Biochemist: The target is the dynein light chain of Emiliania huxleyi.

Target sequence: MDDDEGVAFEGETIKPLVERIVQKEIAPDYLWNAKSSDLQSVVIENILKELAAENENAAREGKRPFKFVVLCELQQNVGAGLANACTCHWDSSTDGHCVFKYETEHVQALVTVYGVQN

Starting binder: PPPPQVSIAVAFIDDDDDKIKYIAKAKNDGGKIKVKIKDDDGDVDDIVIDSSNPESGLSVLKNIIIYLMIYLIKKKK

Predicted complex (target, then binder):
Amino acid sequence: MDDDEGVAFEGETIKPLVERIVQKEIAPDYLWNAKSSDLQSVVIENILKELAAENENAAREGKRPFKFVVLCELQQNVGAGLANACTCHWDSSTDGHCVFKYETEHVQALVTVYGVQN
Amino acid sequence: PPPPQVSIAVAFIDDDDDKIKYIAKAKNDGGKIKVKIKDDDGDVDDIVIDSSNPESGLSVLKNIIIYLMIYLIKKKK
Repeated sequence: MDDDEGVAFEGETIKPLVERIVQKEIAPDYLWNAKSSDLQSVVIENILKELAAENENAAREGKRPFKFVVLCELQQNVGAGLANACTCHWDSSTDGHCVFKYETEHVQALVTVYGVQN
Repeated sequence: PPPPQVSIAVAFIDDDDDKIKYIAKAKNDGGKIKVKIKDDDGDVDDIVIDSSNPESGLSVLKNIIIYLMIYLIKKKK
């Protein structure tokens, strides 16, 4: 019964690392440019590296590690002034994924972390 | 005015070599979403989603990527 109490997606651990990396790499005044897909790759890869470190920690504690997949959507924001200069929020699901949205005047970043446990 | 630029990428760390692998990349190109998907054998499939509504096309793309992600992860068992 205790083993089947529910697979806990590690949202409390994952959310701060995603938020920190996204906010570090995408400044509030960042403008869409020809290298935006390179920036997207930096964000994804840094998140995956830190998630790998979390899997190593979990393995050392005898926990079953998650298989993580990261999706990042980066979109140029051309809207007329309704967005705050910088907003962020989390949308968590019960099925092992969570979504971080980071929006500035100039871009939106939507980062989704999917976790599957074997 | 021109449509907003969009870039989407999906990646994971491969258990076999601990390296980052990209499952899919997509870009908005003139109202079309061009998707490149890498399957388990390393082959690249090109998919074009012709959507006049980028948000609707993006939702379809996300669902496809989620299904492929789960398939690829579980197939390695």

Structural biologist: Every structure and change in affinity we discuss is a prediction, with no experimental measurement behind it.

Biochemist: What does I13A do to the starting binder?

Structural biologist: It is expected to enhance affinity, so this mutant becomes our template. Position 13 lies on the binder's first strand, which pairs with a target strand, and both isoleucine and alanine touch target L48. Elsewhere, binder I23 and K25 gain contacts with target S41 and S37, while binder Y22 loses its hydrogen bond to target E45. The smaller side chain may let the binder settle differently against that target helix.

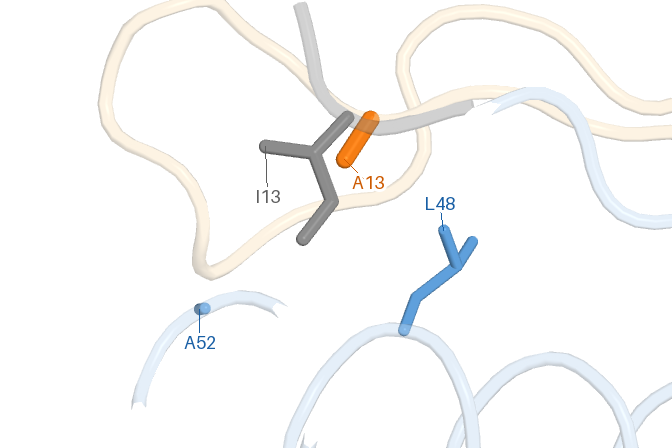
I13A near target L48 and A52, with the old side chain in gray, the new one in orange and target residues in blue. These views use one predicted model apiece and draw its polar contacts as dashes; the text goes by what most predictions agree on, which may be fewer bonds.

Biochemist: And M69F, in the binder's helix?

Structural biologist: This is also expected to enhance affinity, and it joins the template. Methionine and phenylalanine both rest against target V69. The partner is unchanged, so I would infer that a broad, rigid ring covers this hydrophobic spot better than a flexible chain.

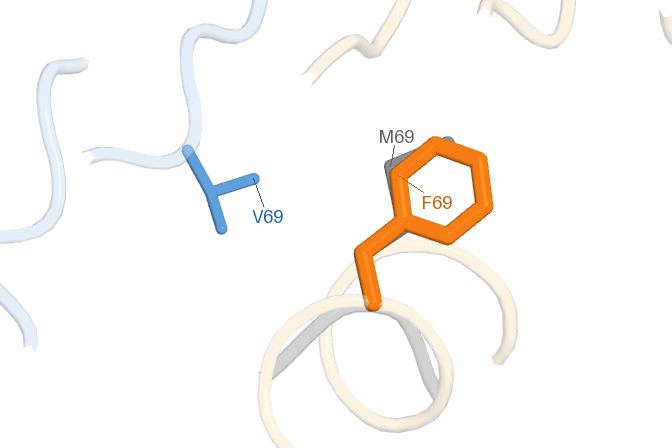
M69F beside target V69.

Biochemist: What about F69L at the same position?

Structural biologist: Leucine is expected to reduce affinity sharply, so F69 stays. It still reaches target V69, but binder D17 loses target A52 and N55, and binder I23 loses target S41. Being hydrophobic is apparently not enough here.

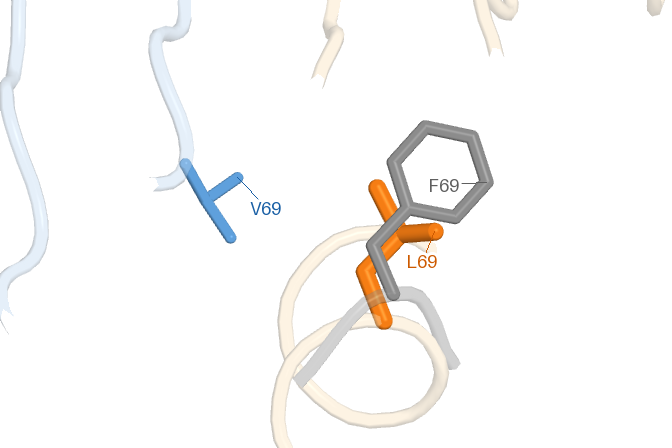
F69L beside target V69.

Biochemist: How does Q5R/D14K/K62T fare?

Structural biologist: The combination is expected to reduce affinity. The pose shifts, and the backbone hydrogen bond to target Q76 passes from binder position 5 to V6, suggesting a slipped strand. In the binder's loops, R5 now lies against target Q75, V78 and A80, while K14 meets target L48 and F68. In its helix, T62 keeps target L71 but lacks lysine's salt bridge to target E73. No single mutation can be blamed.

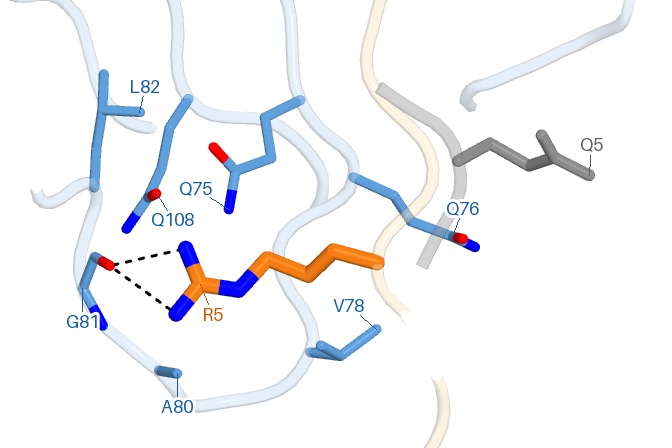
Q5R, with the old binder overlaid on the new pose, near target Q75, Q76, V78, A80 and G81.

Biochemist: What happens with A9L, in the first strand?

Structural biologist: A large reduction in affinity is expected. Leucine keeps alanine's backbone bond to target C72 and its contact with Q40, and also reaches target S41. Binder I23 loses S41, however, and binder D17 loses its partners. The extra bulk may push the binder off the target helix.

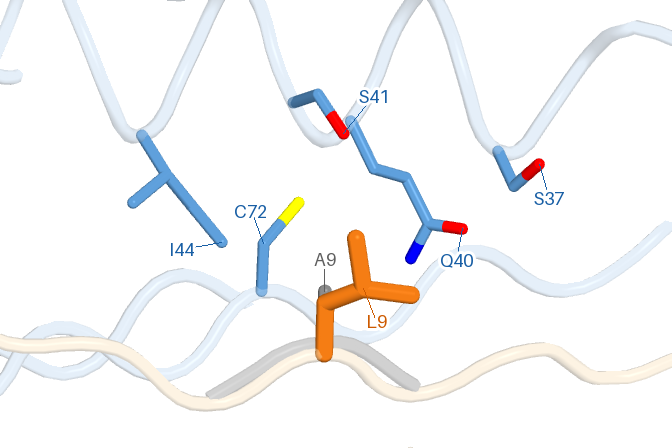
A9L among target S37, Q40, S41, I44 and C72.

Biochemist: And V6I, earlier in that strand?

Structural biologist: Predicted affinity is about the same, so the template keeps valine. Either residue leans on target Q75, and the added methyl group seems to offer little.

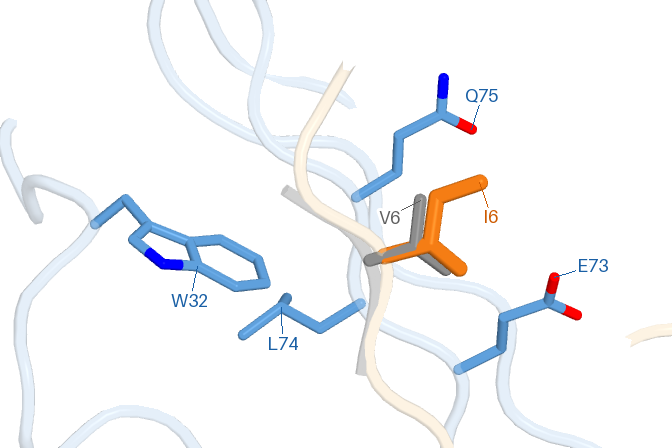
V6I near target W32, E73, L74 and Q75.

Biochemist: What about the loop mutation I20R?

Structural biologist: It is expected to reduce affinity greatly. Isoleucine nestles against target E45 and L48, whereas arginine finds no stable partner, even though E45 carries the opposite charge. Lost nonpolar packing is the likely cost.

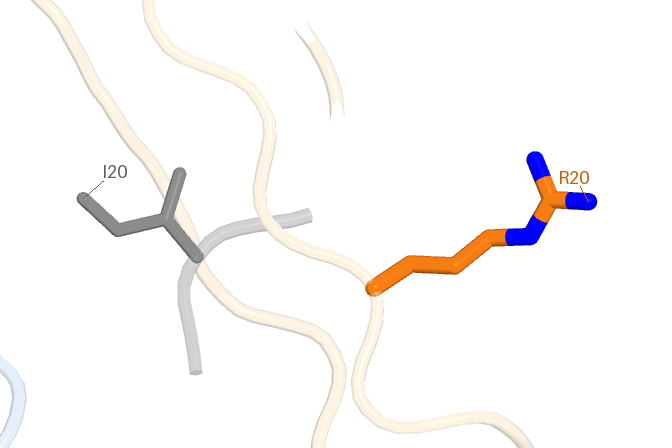
I20R, with the old binder overlaid on the new pose.

Biochemist: How about K25Q, on the binder's second strand?

Structural biologist: Affinity is expected to hold steady, and lysine stays. Glutamine still hydrogen bonds to target S41 and the backbone of S37, though it gives up lysine's other contacts with S37. The positive charge therefore looks dispensable.

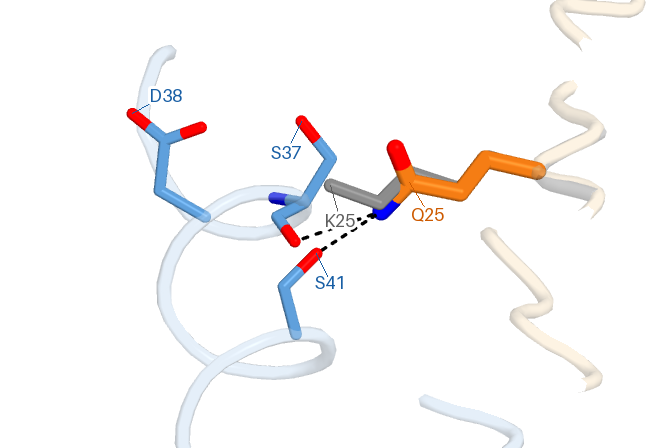
K25Q near target S37, D38 and S41.

Biochemist: What comes of A9G/F12Y/K62A?

Structural biologist: Together they are expected to reduce affinity. Binder G9 keeps the backbone bond to target C72 but has no methyl group to lay against Q40. Binder Y12 touches target V69 as phenylalanine does, while A62 gives up both target L71 and the E73 salt bridge. The losses at either position 9 or 62 could matter, and this mutant cannot separate them.

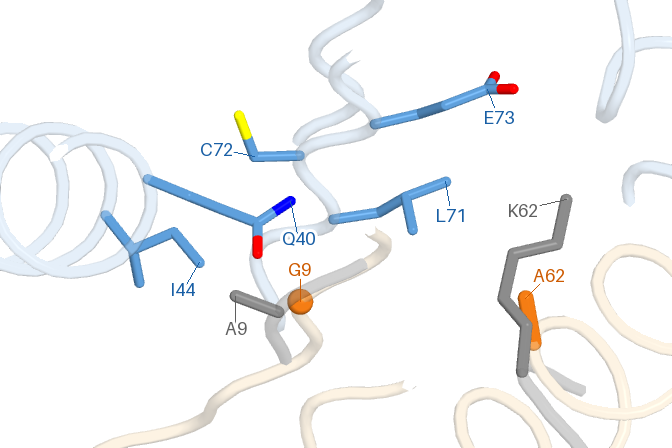
A9G and K62A with target Q40, I44, L71, C72 and E73.

Biochemist: Back in the helix, what does F69I do?

Structural biologist: Expected affinity is much reduced. Isoleucine still contacts target V69, but binder D17 and I23 lose their hold on the target, as they do with leucine. Phenylalanine is preferred to all three nonaromatic residues here, which suggests that the ring's shape matters.

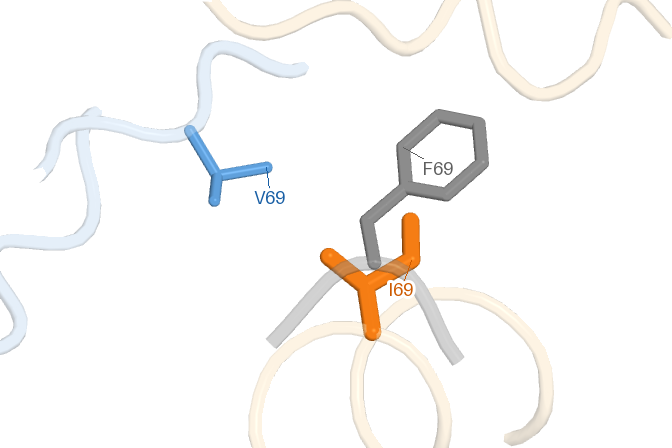
F69I beside target V69.

Biochemist: And D15Y, in the loop after the first strand?

Structural biologist: That is expected to reduce affinity severely. Aspartate's position makes a backbone hydrogen bond with target K67; tyrosine instead lies against target P65 and K67. Nearby, binder D17 loses target A52 and N55, so accommodating the ring may disturb the loop.

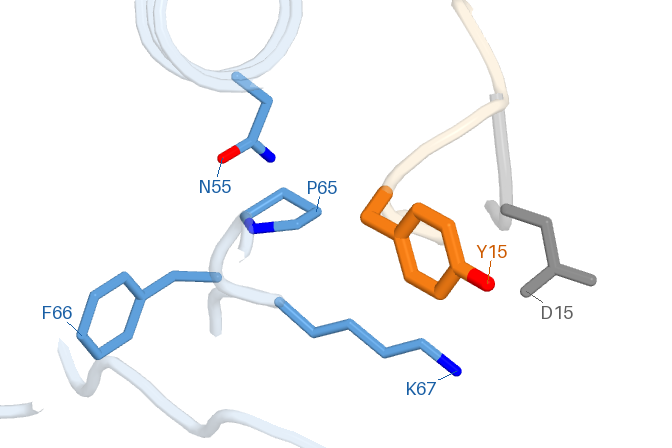
D15Y, with the old binder overlaid on the new pose, near target N55, P65, F66 and K67.

Biochemist: What about S7F/D18G/K76S?

Structural biologist: This mutant is expected to enhance affinity, and all three mutations enter the template. On the first strand, F7 loses serine's side-chain hydrogen bond to target Q40 but preserves the backbone bonds with Q40 and L74. Its packing extends from target W32 to S36 and S37. Binder G18, in a loop, grazes target L48, K49 and A52, and S76, in the helix, grazes target K67; neither predecessor has a lasting contact. The ring's wider coverage is a plausible contributor, but its effect is not isolated.

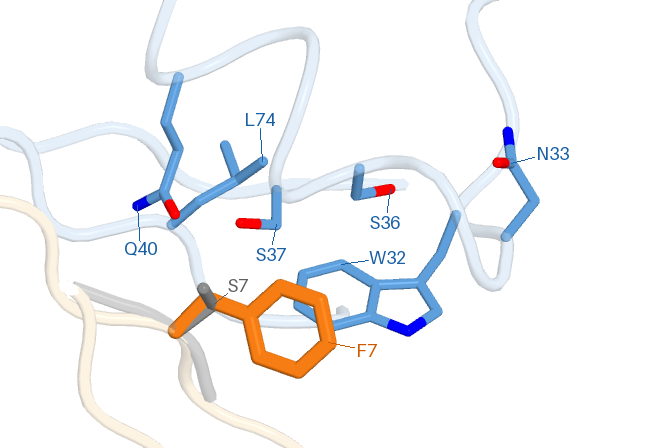
S7F among target W32, N33, S36, S37, Q40 and L74.

Biochemist: How does K62F compare with that template?

Structural biologist: It is expected to reduce affinity steeply. Lysine lies along target L71 and E73 and pairs its charge with E73. Phenylalanine only brushes target L71 and C86, so it probably pays for losing both the packing and the salt bridge.

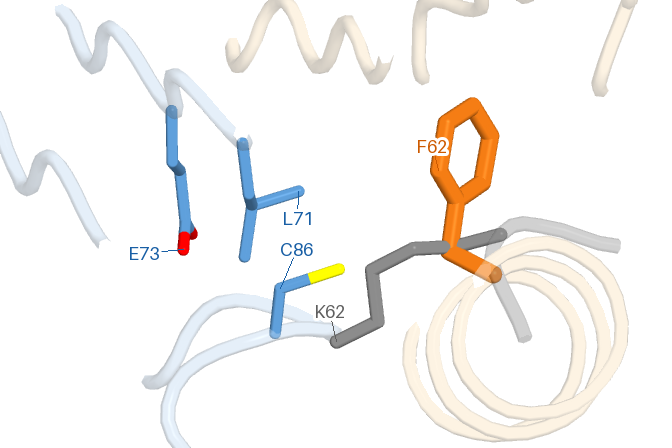
K62F near target L71, E73 and C86.

Biochemist: And K25H?

Structural biologist: No appreciable change in affinity is expected, so the template stands. Histidine retains the packing against target S37 and the hydrogen bond to S41, without lysine's bonds to S37. Lysine, glutamine and histidine all bond to S41, which may be why they perform alike.

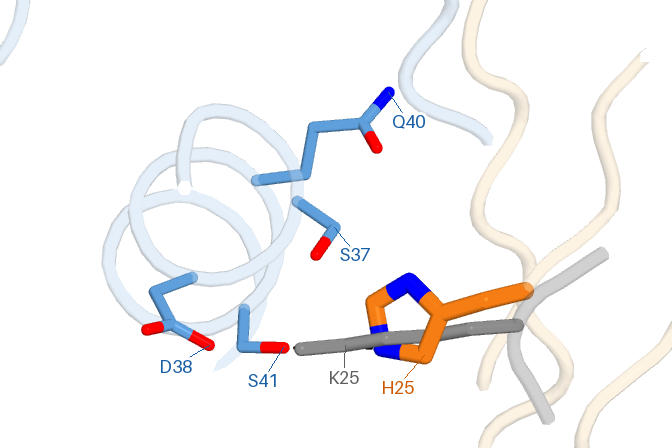
K25H near target S37, D38, Q40 and S41.

Biochemist: What is the prediction for F7I/I20T/K25D?

Structural biologist: A strong reduction in affinity is expected. Binder I7 keeps the ring's partners and adds packing with target Q40. However, binder T20 loses target E45, and D25 only skims target S41, without lysine's hydrogen bonds to the two serines. Those losses could explain the result, though I cannot exclude a cost from I7.

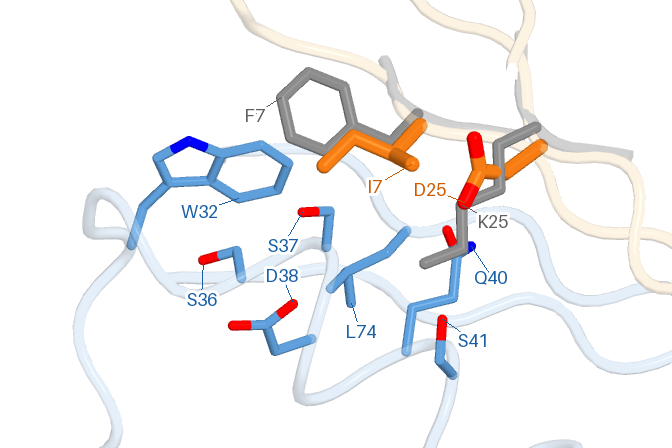
F7I and K25D with target W32, S36, S37, D38, Q40 and S41.

Biochemist: What does K62N do?

Structural biologist: Asparagine is expected to reduce affinity by a wide margin. It still touches target L71, but it is shorter than lysine and uncharged, and no longer engages target E73. Every replacement at binder position 62 loses that salt bridge, which supports a role for the charge pair.

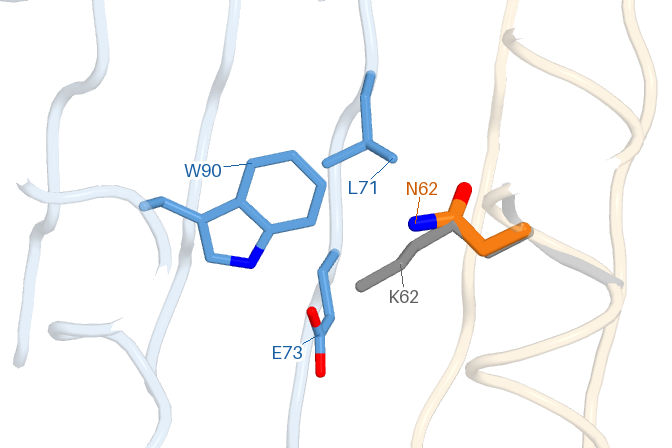
K62N near target L71, E73 and W90.

Biochemist: How about V6P/A9R/K74F?

Structural biologist: These are expected to reduce affinity heavily. Binder P6 and, in the helix, F74 keep their respective contacts with target Q75 and V116. Binder R9 even adds a salt bridge to target D38 and hydrogen bonds to S37, Q40 and S41. But binder Q5 loses target W32 and its backbone pairing with Q76. Proline may distort the start of the strand, or arginine may be too bulky; the effects are entangled.

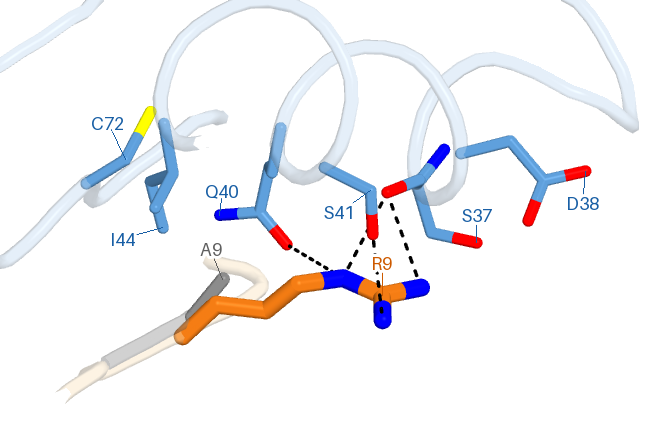
A9R among target S37, D38, Q40, S41, I44 and C72.

Biochemist: And V10G, in the middle of the first strand?

Structural biologist: Glycine is expected to reduce affinity substantially. Valine has only glancing contacts with target I44, V69, V70 and L71, and glycine retains those apart from V69, so the contacts hardly explain so large an effect. Perhaps valine's preference for strands keeps this segment in shape, while glycine loosens it.

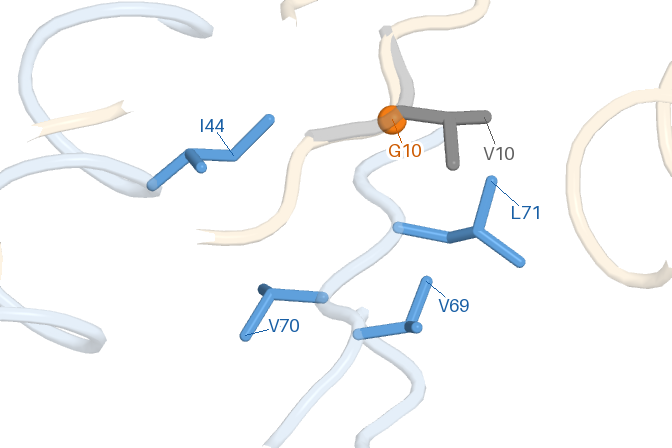
V10G near target I44, V69, V70 and L71.

Biochemist: What about F12L, further along that strand?

Structural biologist: Expected affinity is essentially unchanged, and phenylalanine stays. The ring sits against target V69, whereas leucine only lightly meets F68 and V69. Other contacts trade off: binder A13 gains a backbone bond to target F68, for example, while binder I20 loses target E45. These changes may cancel.

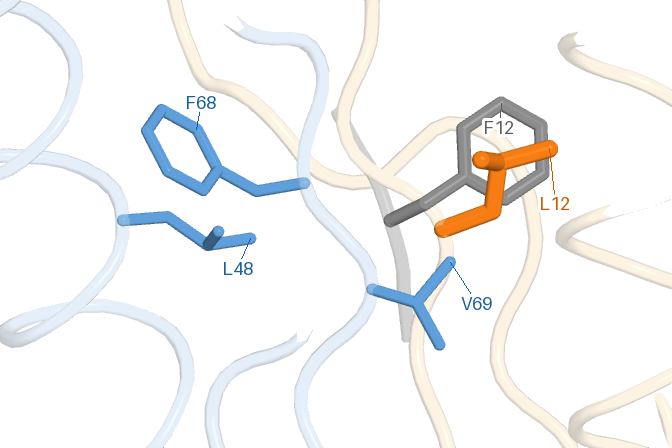
F12L near target L48, F68 and V69.

Biochemist: Which design comes out best overall?

Structural biologist: The template carrying S7F/I13A/D18G/M69F/K76S. Together, these mutations are expected to enhance affinity greatly over the starting binder, and the interface is predicted with confidence.

Final binder: PPPPQVFIAVAFADDDDGKIKYIAKAKNDGGKIKVKIKDDDGDVDDIVIDSSNPESGLSVLKNIIIYLFIYLIKKSK

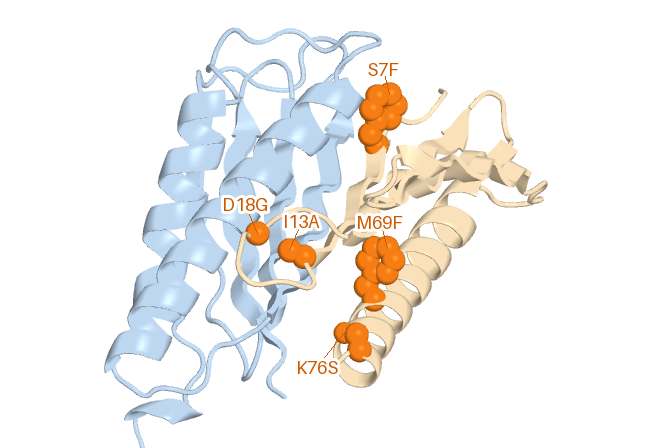
The whole final complex, with the target in pale blue, the binder in pale orange and side chains that differ from the start as orange spheres.

Biochemist: So what does this target want from a binder?

Structural biologist: The predictions favor an extended segment whose backbone, at binder positions 5, 7, 9 and 11, pairs with target Q76, L74, C72 and V70. Along it, they favor small alanines at 9 and 13 and a strand-forming valine at 10. Phenylalanine at 7 covers target W32, S36 and S37, though its support comes only from combined mutations.

Facing the target helix, they favor a hydrophobic isoleucine at binder position 20 and a side chain at 25 that can hydrogen bond to target S41. In the binder's helix, they favor lysine at 62 opposite target E73 and phenylalanine at 69 against target V69, with binder I70, I73 and K74 gathered around target V116.

Conservative changes at binder positions 6 and 12 appear tolerated. The predictions argue against bulk at 9, glycine at 10, tyrosine at 15, arginine at 20, removing the charge at 62, and leucine or isoleucine at 69.